# Reshaping a minibinder against an AbiEi antitoxin

The target, a gammaproteobacterial AbiEi antitoxin and transcriptional regulator: MKEIELVHNQVNRIPRGKPFAMKSIGKEASYANVRQVLSRLVKSGEVMRAARGIYVRPKEVPYLGKVLPGSEEIVKAISKQTGEIIAPHGAEAVRMLQLSTQVPMRPIFYTSGNTRSIKIGKQEIMLKHISPSKLVKPGTIICLVISALWYMGRKHVNAEVIKKIKQRLNPQQFAELLKHTQQMPAWMVEAINHYQRENENV

The starting 72-residue minibinder: SNLDPEFLKEVYESLEEARGYSAPYMIDGMRRLAALARAKGHTELARHLERYLNGEITFEELIEEVRKLVYN

Structure prediction before any mutation:
């Protein structure tokens, strides 16, 4: 009874929309009581399970109803809990750089861990295994850009795409991207060089 | 002509509050809101919501267009 009330109070103090770990709840309460409280809150819809051991209190927004953190915040919490390196898959990278207006039904991320899917409410997030050696500066905008360019492919990447990408970056970020051209295929480097010849003084 | 400016402001504030949250999770809410906006005669608001739902504009673009309806 007292432990259950303490767990309830601790959960209620967590900001809505912020993912939290079961491990961080009820250090002075039994695992069984914490699990039981969270199970009841999930059944009532007051809490949603984002992944193994990761929960969130939904935020209620007028006219829109419940909203949950985006896939990026969820996978960031997973990365912090498991130590996995997680980066956007190319389709997600294209969306995040605003190179596509489509809202993906199933966001996809690369992980250094096991391939798996994660369900939270109506959202499904796909984690696909990749060797971390294949990621250029994971967790940075550089990784995001390179992943998006790979997804778009040689036929669709030109100076106009590079211009759009540069508009999403500050000058320091674009300069940092240029430092990694040896890790890009020749056709990406050519698109960047073509943009620079036509739009910037050398 | 006698559009409800308080409704427009409430919608704008709700969209701002939802910024950065999962779009697929709130899609049903967005559809209901678009239908409500049309029923109330807020045709331009409904049009922008429908463009977002159809993938024609981003969530950030939607917020900006609604902001213009409220403050311009």
């Amino acid at each position: 009874m007292k432990e259950i009330e303490l767990v309830h109070n601790q959960v209620n103090r967590i900001p809505r929309g912020k993912p939290f770990a079961m491990k961080s709840i009820g250090k002075e309460a039994s695992y069984a009581n914490v699990r039981q409280v969270l199970s009841r809150l999930v059944k009532s819809g007051e809490v949603m399970r984002a992944a193994r051991g990761i929960y969130v209190r939904p935020k209620e927004v007028p006219y829109l109803g419940k909203v949950l953190p985006g896939s990026e915040e969820i996978v960031k919490a997973i990365s912090k809990q498991t130590g996995e390196i997680i980066a956007p898959h190319g389709a997600e990278a294209v969306r995040m750089l605003q190179l596509s207006t489509q809202v993906p039904m199933r966001p996809i991320f690369y992980t250094s861990g096991n391939t798996r899917s994660i369900k939270i409410g109506k959202q499904e997030i796909m984690l696909k295994h990749i060797s971390p050696s294949k990621l250029v500066k994971p967790g940075t905008i550089i990784c995001l850009v390179i992943s998006a360019l790979w997804y778009m492919g040689r036929k669709h990447v030109n100076a106009e795409v590079i211009k759009k990408i540069k508009q999403r970056l500050n000058p320091q970020q674009f300069a940092e991207l240029l430092k990694h051209t040896q890790q890009m295929p020749a056709w990406m480097v050519e698109a960047i060089n073509h943009y620079q010849r036509e739009n910037e003084n050398v | 002509s006698n559009l409800d400016p308080e409704f427009l402001k409430e919608v704008y504030e709700s969209l701002e509050e939802a910024r950065g949250y999962s779009a697929p999770y709130m899609i049903d809410g967005m559809r209901r809101l678009a239908a409500l906006a049309r029923a109330k005669g807020h045709t331009e608001l409904a049009r922008h919501l429908e463009r977002y739902l159809n993938g024609e504009i981003t969530f950030e673009e939607l917020i900006e267009e609604v902001r213009k309806l409220v403050y311009n």

The site centres on a target loop running from Lys59 to Gly70, with Gly17 and the stretch from Ile120 to Gln123 alongside. Binder residues Phe7, Glu10 and Val11 in helix 1, and Leu33 and Leu36 in helix 2, gather around target Tyr63. The binder loop between these helices lies along target Val67 to Pro69.

Every structure and outcome here comes from a prediction model, and none has been tested experimentally. Each trial alters the template, meaning the best design so far, and is judged against it. Changed residues always belong to the binder.

## Along the target's central loop

Trial 1 combines p.Tyr21Leu and p.Leu33Glu, and the variant is expected to be a much weaker binder. In the template, loop residue Tyr21 rests against target Lys59, Val67, Leu68 and Pro69, while Leu33 meets target Tyr63. The variant has no reliable placement on the target. Losing a broad ring and putting a charge in a hydrophobic patch could both hurt, but their effects cannot be separated here.

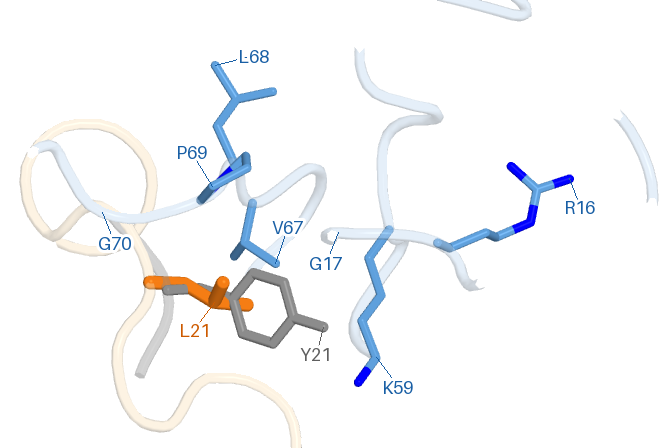
The p.Tyr21Leu site near target Lys59, Val67, Leu68 and Pro69, with the old side chain gray, the new one orange and target residues blue. Throughout, dashed lines are the polar contacts of just the one model drawn; the text follows the consensus of the predictions, so the two can differ.

Trial 2 makes p.Gly29Leu in helix 2, and far weaker binding is expected. Gly29 only grazes target Tyr63 and Leu64, and with leucine the complex cannot be modelled with confidence. Glycine may leave room for close approach, so a position with little contact is not necessarily space to fill.

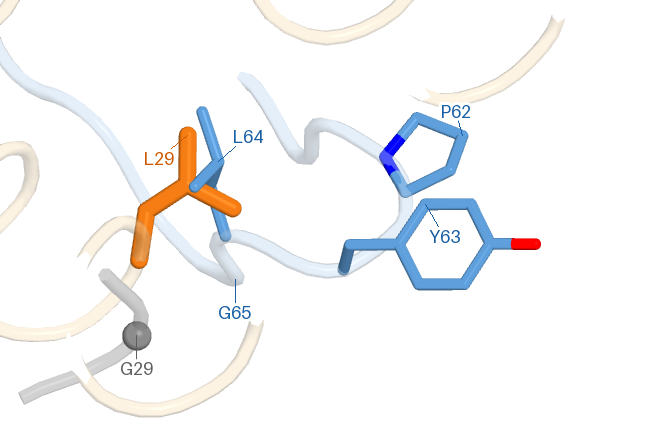
The p.Gly29Leu variant laid onto the earlier design's pose, beside target Tyr63 and Leu64.

Trial 3 pairs p.Ser14Gln with p.Glu17Met in helix 1, giving what is expected to be a weaker binder. Ser14 hydrogen-bonds to the backbone of target Pro62. Gln14 bonds to the Tyr63 backbone instead and lies against Val61, Pro62 and Tyr63. Meanwhile, Met17 gives up the salt bridge from Glu17 to target Lys59, and binder Glu10 stops leaning on Tyr63. The new contacts apparently fail to repay these losses.

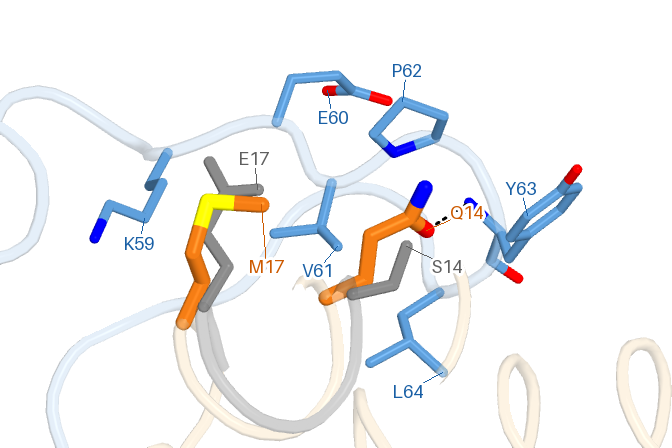
The p.Ser14Gln and p.Glu17Met changes, with target Lys59 to Leu64.

## Around the start of helix 2

Trial 4 introduces p.Pro24Arg and leaves expected binding about the same. Pro24 scarcely reaches target Val103, whereas the long arginine hydrogen-bonds to the backbone of Met105. Such a peripheral bond may gain little over bonding to water.

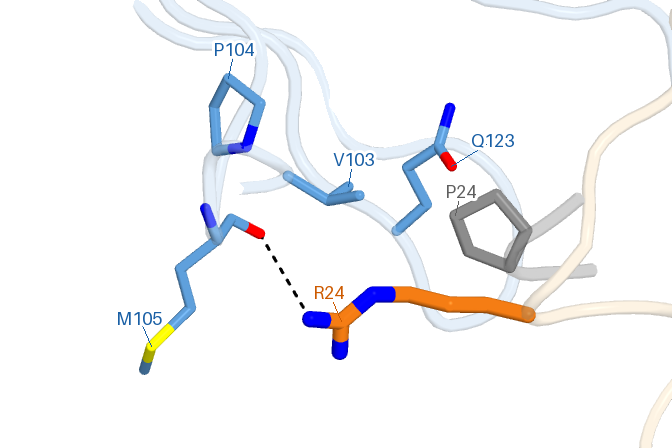
The p.Pro24Arg change, with target Val103, Pro104 and Met105.

Trial 5 joins p.Tyr21Phe to p.Asp28Pro, and this design is expected to be a stronger binder. Phe21 keeps the tyrosine's partners and adds target Gly17. Pro28 surrenders the salt bridge from Asp28 to target Lys122 and makes no lasting contact, while binder Pro24 now meets target Met105. A ring without its hydroxyl may sit better on this largely nonpolar surface, or proline may stiffen the local backbone; neither change is tested alone. Both are carried into the new template.

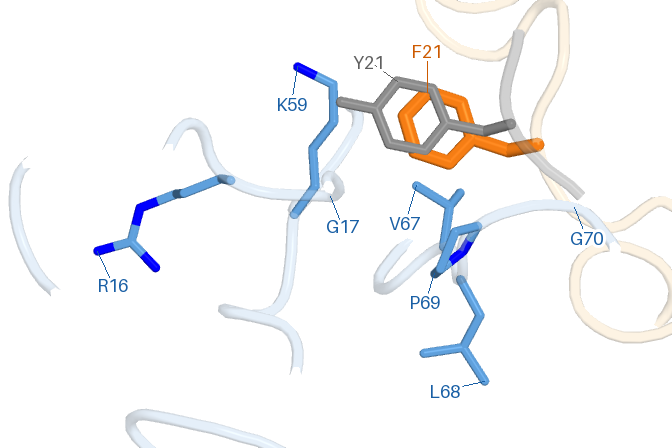
The p.Tyr21Phe change, with target Gly17, Lys59, Val67, Leu68 and Pro69.

## The face of helix 1

With p.Glu17Asp and p.Ala18Asp, trial 6 is expected to bind much more weakly. Glu17 pairs with target Lys59 and Ala18 lightly brushes Leu64, but the variant finds no dependable binding arrangement. The shorter acid at 17 might struggle to reach the lysine, and the new charge at 18 might be unwelcome beside leucine.

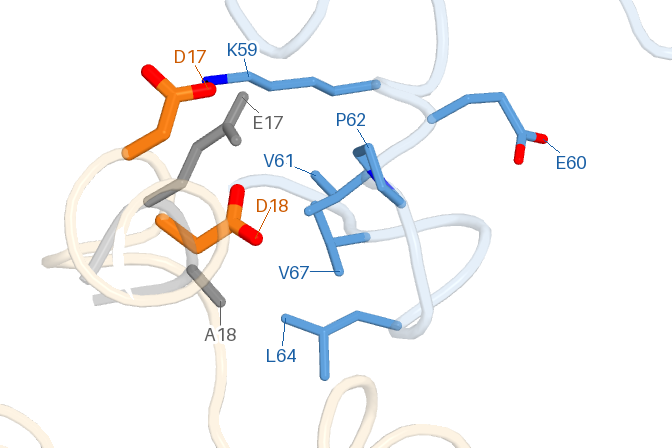
The p.Glu17Asp and p.Ala18Asp changes near target Lys59, Val61, Leu64 and Val67.

Trial 7, carrying p.Phe7Met and p.Leu15Ile, is expected to bind about as well as the template. Met7 takes over the contact with target Tyr63, and Ile15 stays as marginal to Leu64 as leucine is. Binder Met26 loses touch with target Val67, and binder Thr58 with Thr101. These hydrophobic swaps seem tolerated together, and the template stays.

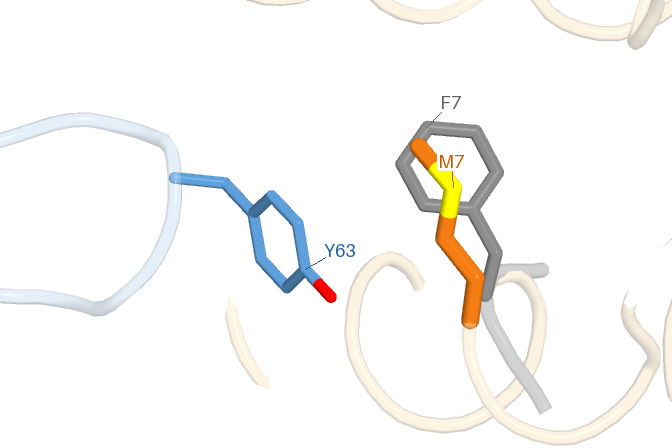
The p.Phe7Met change beside target Tyr63.

Trial 8 tests p.Phe7Leu with p.Glu17Lys, and the expectation is a weaker binder. Leu7 still meets target Tyr63. Lys17 touches Val61 and hydrogen-bonds to Lys59 through its own backbone, but the salt bridge is gone, as are binder contacts with Met105 and Thr101. Placing a positive charge near target Lys59 is a plausible cause, although Leu7 may contribute.

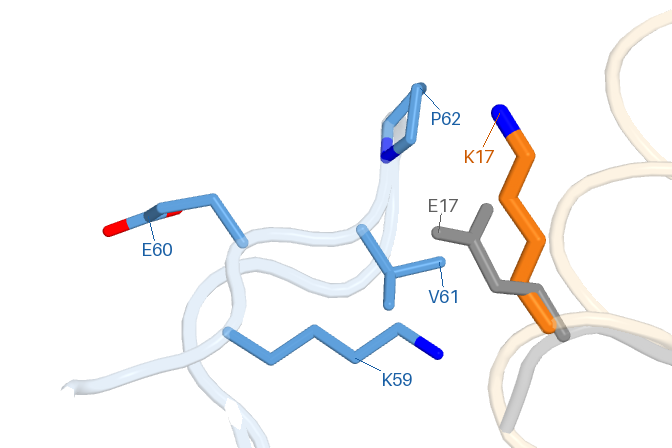
The p.Glu17Lys change, with target Lys59 to Pro62.

## The binder's loops and their neighbours

Trial 9 makes p.Phe21Leu alone, which is expected to yield a far weaker binder. Phe21 spans target Gly17, Lys59 and Val67 to Pro69, but leucine retains only Val67. Binder Tyr25 also lets go of target Lys66 and Val67. Hydrophobicity alone seems insufficient without a ring's breadth, and this change could have been enough to account for trial 1.

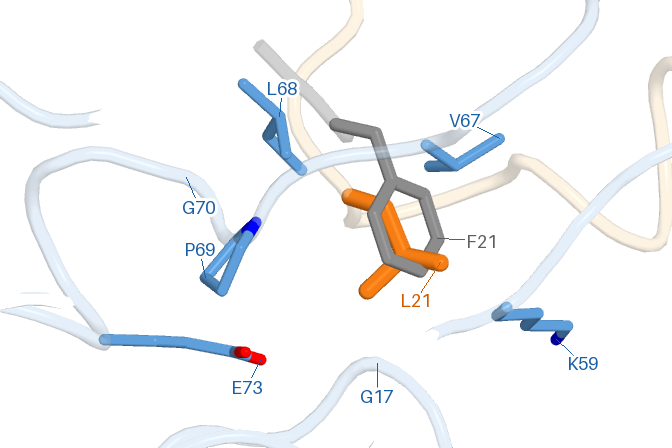
The p.Phe21Leu change, with target Gly17, Lys59 and Val67 to Gly70.

In trial 10, p.Tyr25Phe lowers the expected binding strength. This helix 2 residue lies against target Lys66, Val67 and Leu68 with either ring. Elsewhere, binder Ser22, Pro24 and Thr58 lose their packing with target Leu68, Met105 and Thr101, respectively. The ring's own contacts do not explain the result, though the position may prefer a polar group.

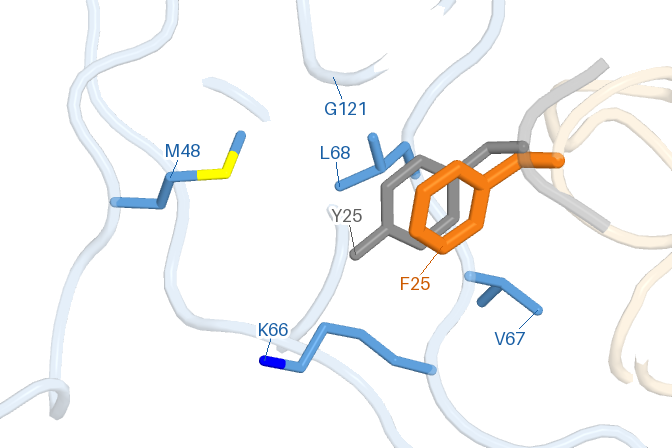
The p.Tyr25Phe change, with target Lys66, Val67, Leu68 and Gly121.

Trial 11 combines p.Glu6Arg with p.Tyr25Phe and is also expected to be a weaker binder. Position 6, in helix 1, has no persistent target contact with either charge, and Phe25 now keeps only Leu68. Given trial 10, the missing hydroxyl is the likelier cause.

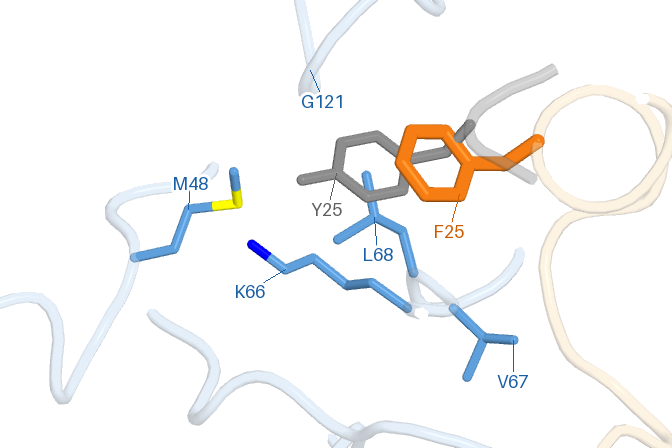
The p.Tyr25Phe change in trial 11, with target Lys66, Val67, Leu68 and Gly121.

Trial 12 enlarges the loop's ring through p.Phe21Trp, and weaker binding is expected. Tryptophan reaches the same target residues as phenylalanine, while binder Pro24 leaves target Met105. The contacts say little about why; perhaps the bulkier ring fits less comfortably in these surroundings.

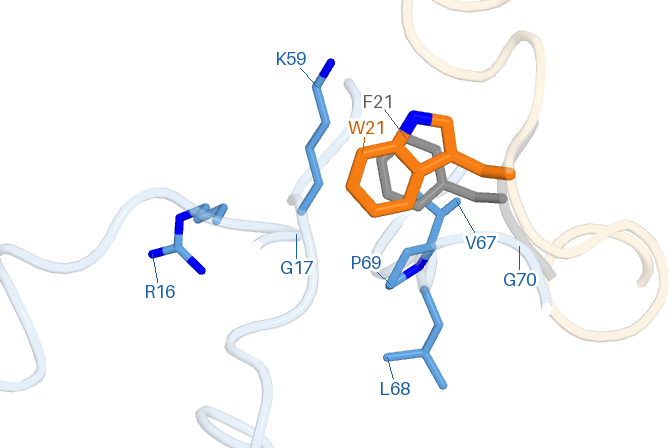
The p.Phe21Trp change, with target Gly17, Lys59 and Val67 to Pro69.

For trial 13, p.Thr58His brings no appreciable shift in expected binding. In this separate binder loop, threonine and histidine both rest against target Thr101, suggesting an undemanding outer contact.

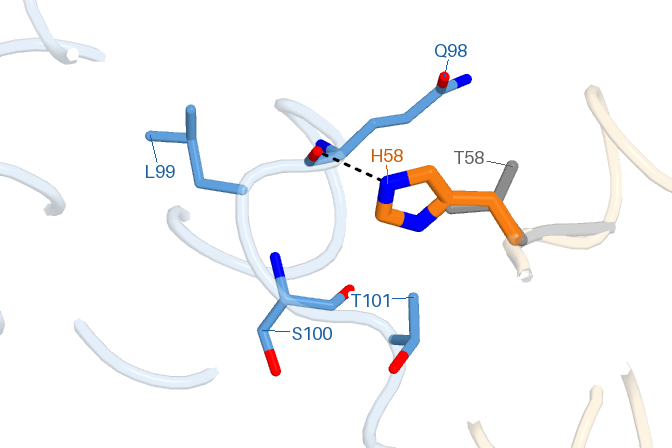
The p.Thr58His change near target Gln98 to Thr101, with the old binder laid onto the new pose.

Trial 14 substitutes p.Phe21Gln, producing what is expected to be a much weaker binder. Glutamine holds on to target Val67 and Leu68 but loses Gly17, Lys59 and Pro69. A flexible, polar side chain probably cannot cover this surface as a flat ring does.

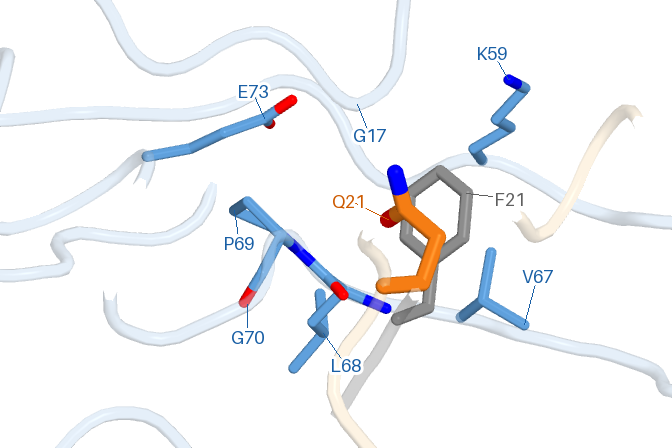
The p.Phe21Gln change, with target Gly17, Lys59 and Val67 to Gly70.

Trial 15 couples p.Leu15Val with p.Phe21Trp, and the pair is expected to roughly match the template. Val15 remains at the fringe of target Leu64, and Trp21 keeps the phenylalanine's partners. Binder Gly20 gains a backbone-to-backbone hydrogen bond with target Gly70, Pro24 meets Lys122, and Tyr25 bonds to the Lys122 backbone, while Tyr25 and Met26 leave Val67. Comparison with trial 12 suggests that the smaller valine helps the binder accommodate tryptophan. Neither change is kept.

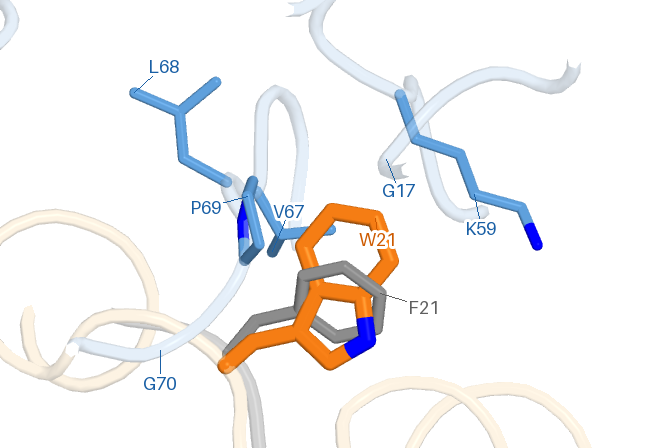
The p.Phe21Trp change in trial 15, with target Gly17, Lys59 and Val67 to Gly70.

Trial 16 makes p.Tyr25Asp, and a stronger binder is expected. Where Tyr25 lies along target Lys66, Val67 and Leu68, Asp25 sits against Leu68, Gly121 and Lys122 and hydrogen-bonds to the Lys122 backbone. Binder Pro24 moves from Met105 to Lys122, while binder Ser22 loses its hydrogen bond to Gln123 and Thr58 leaves Thr101. A short acid plausibly suits the backbone NH and positive surroundings here, consistent with nonpolar phenylalanine faring worse than tyrosine. This change enters the template.

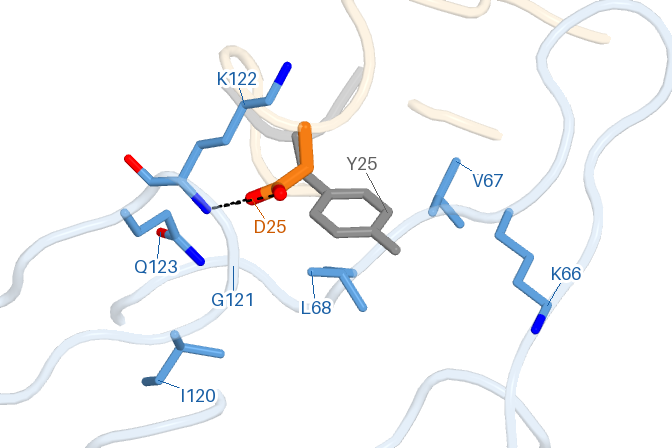
The p.Tyr25Asp change, with target Lys66 to Leu68 and Ile120 to Gln123.

## The whole interface

The best design carries p.Tyr21Phe, p.Tyr25Asp and p.Asp28Pro. It is expected to be a much stronger binder than the starting design, and its interface is predicted with confidence.

Its sequence: SNLDPEFLKEVYESLEEARGFSAPDMIPGMRRLAALARAKGHTELARHLERYLNGEITFEELIEEVRKLVYN

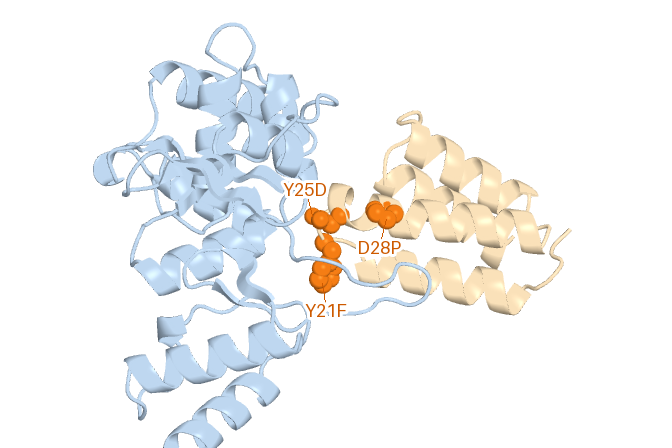
The final complex, with the target pale blue, the binder pale orange and side chains that differ from the start as orange spheres.

The predictions favor a hydrophobic cradle for target Tyr63 and Leu64, supplied by binder Phe7, Val11, Met30, Leu33 and Leu36, with some latitude at position 7. Polar contacts border it: binder Glu10 bonds to target Tyr63, Ser14 to the Pro62 backbone, and Ser22 backbone-to-backbone with Leu68. Glutamate looks worth keeping at binder position 17 for target Lys59, although it is only ever replaced alongside another change.

The clearest predicted preferences are an aromatic ring at binder position 21 and a short acid at 25. Phenylalanine, introduced with Pro28, covers target Gly17, Lys59 and Val67 to Pro69, while aspartate engages the Lys122 backbone. The predictions disfavor leucine or glutamine at 21, tryptophan there on its own, phenylalanine at 25 and leucine in place of Gly29, and, less certainly, new charges at 18 or 33. Contacts with target Thr101 and Met105 appear dispensable, since the best design does without them.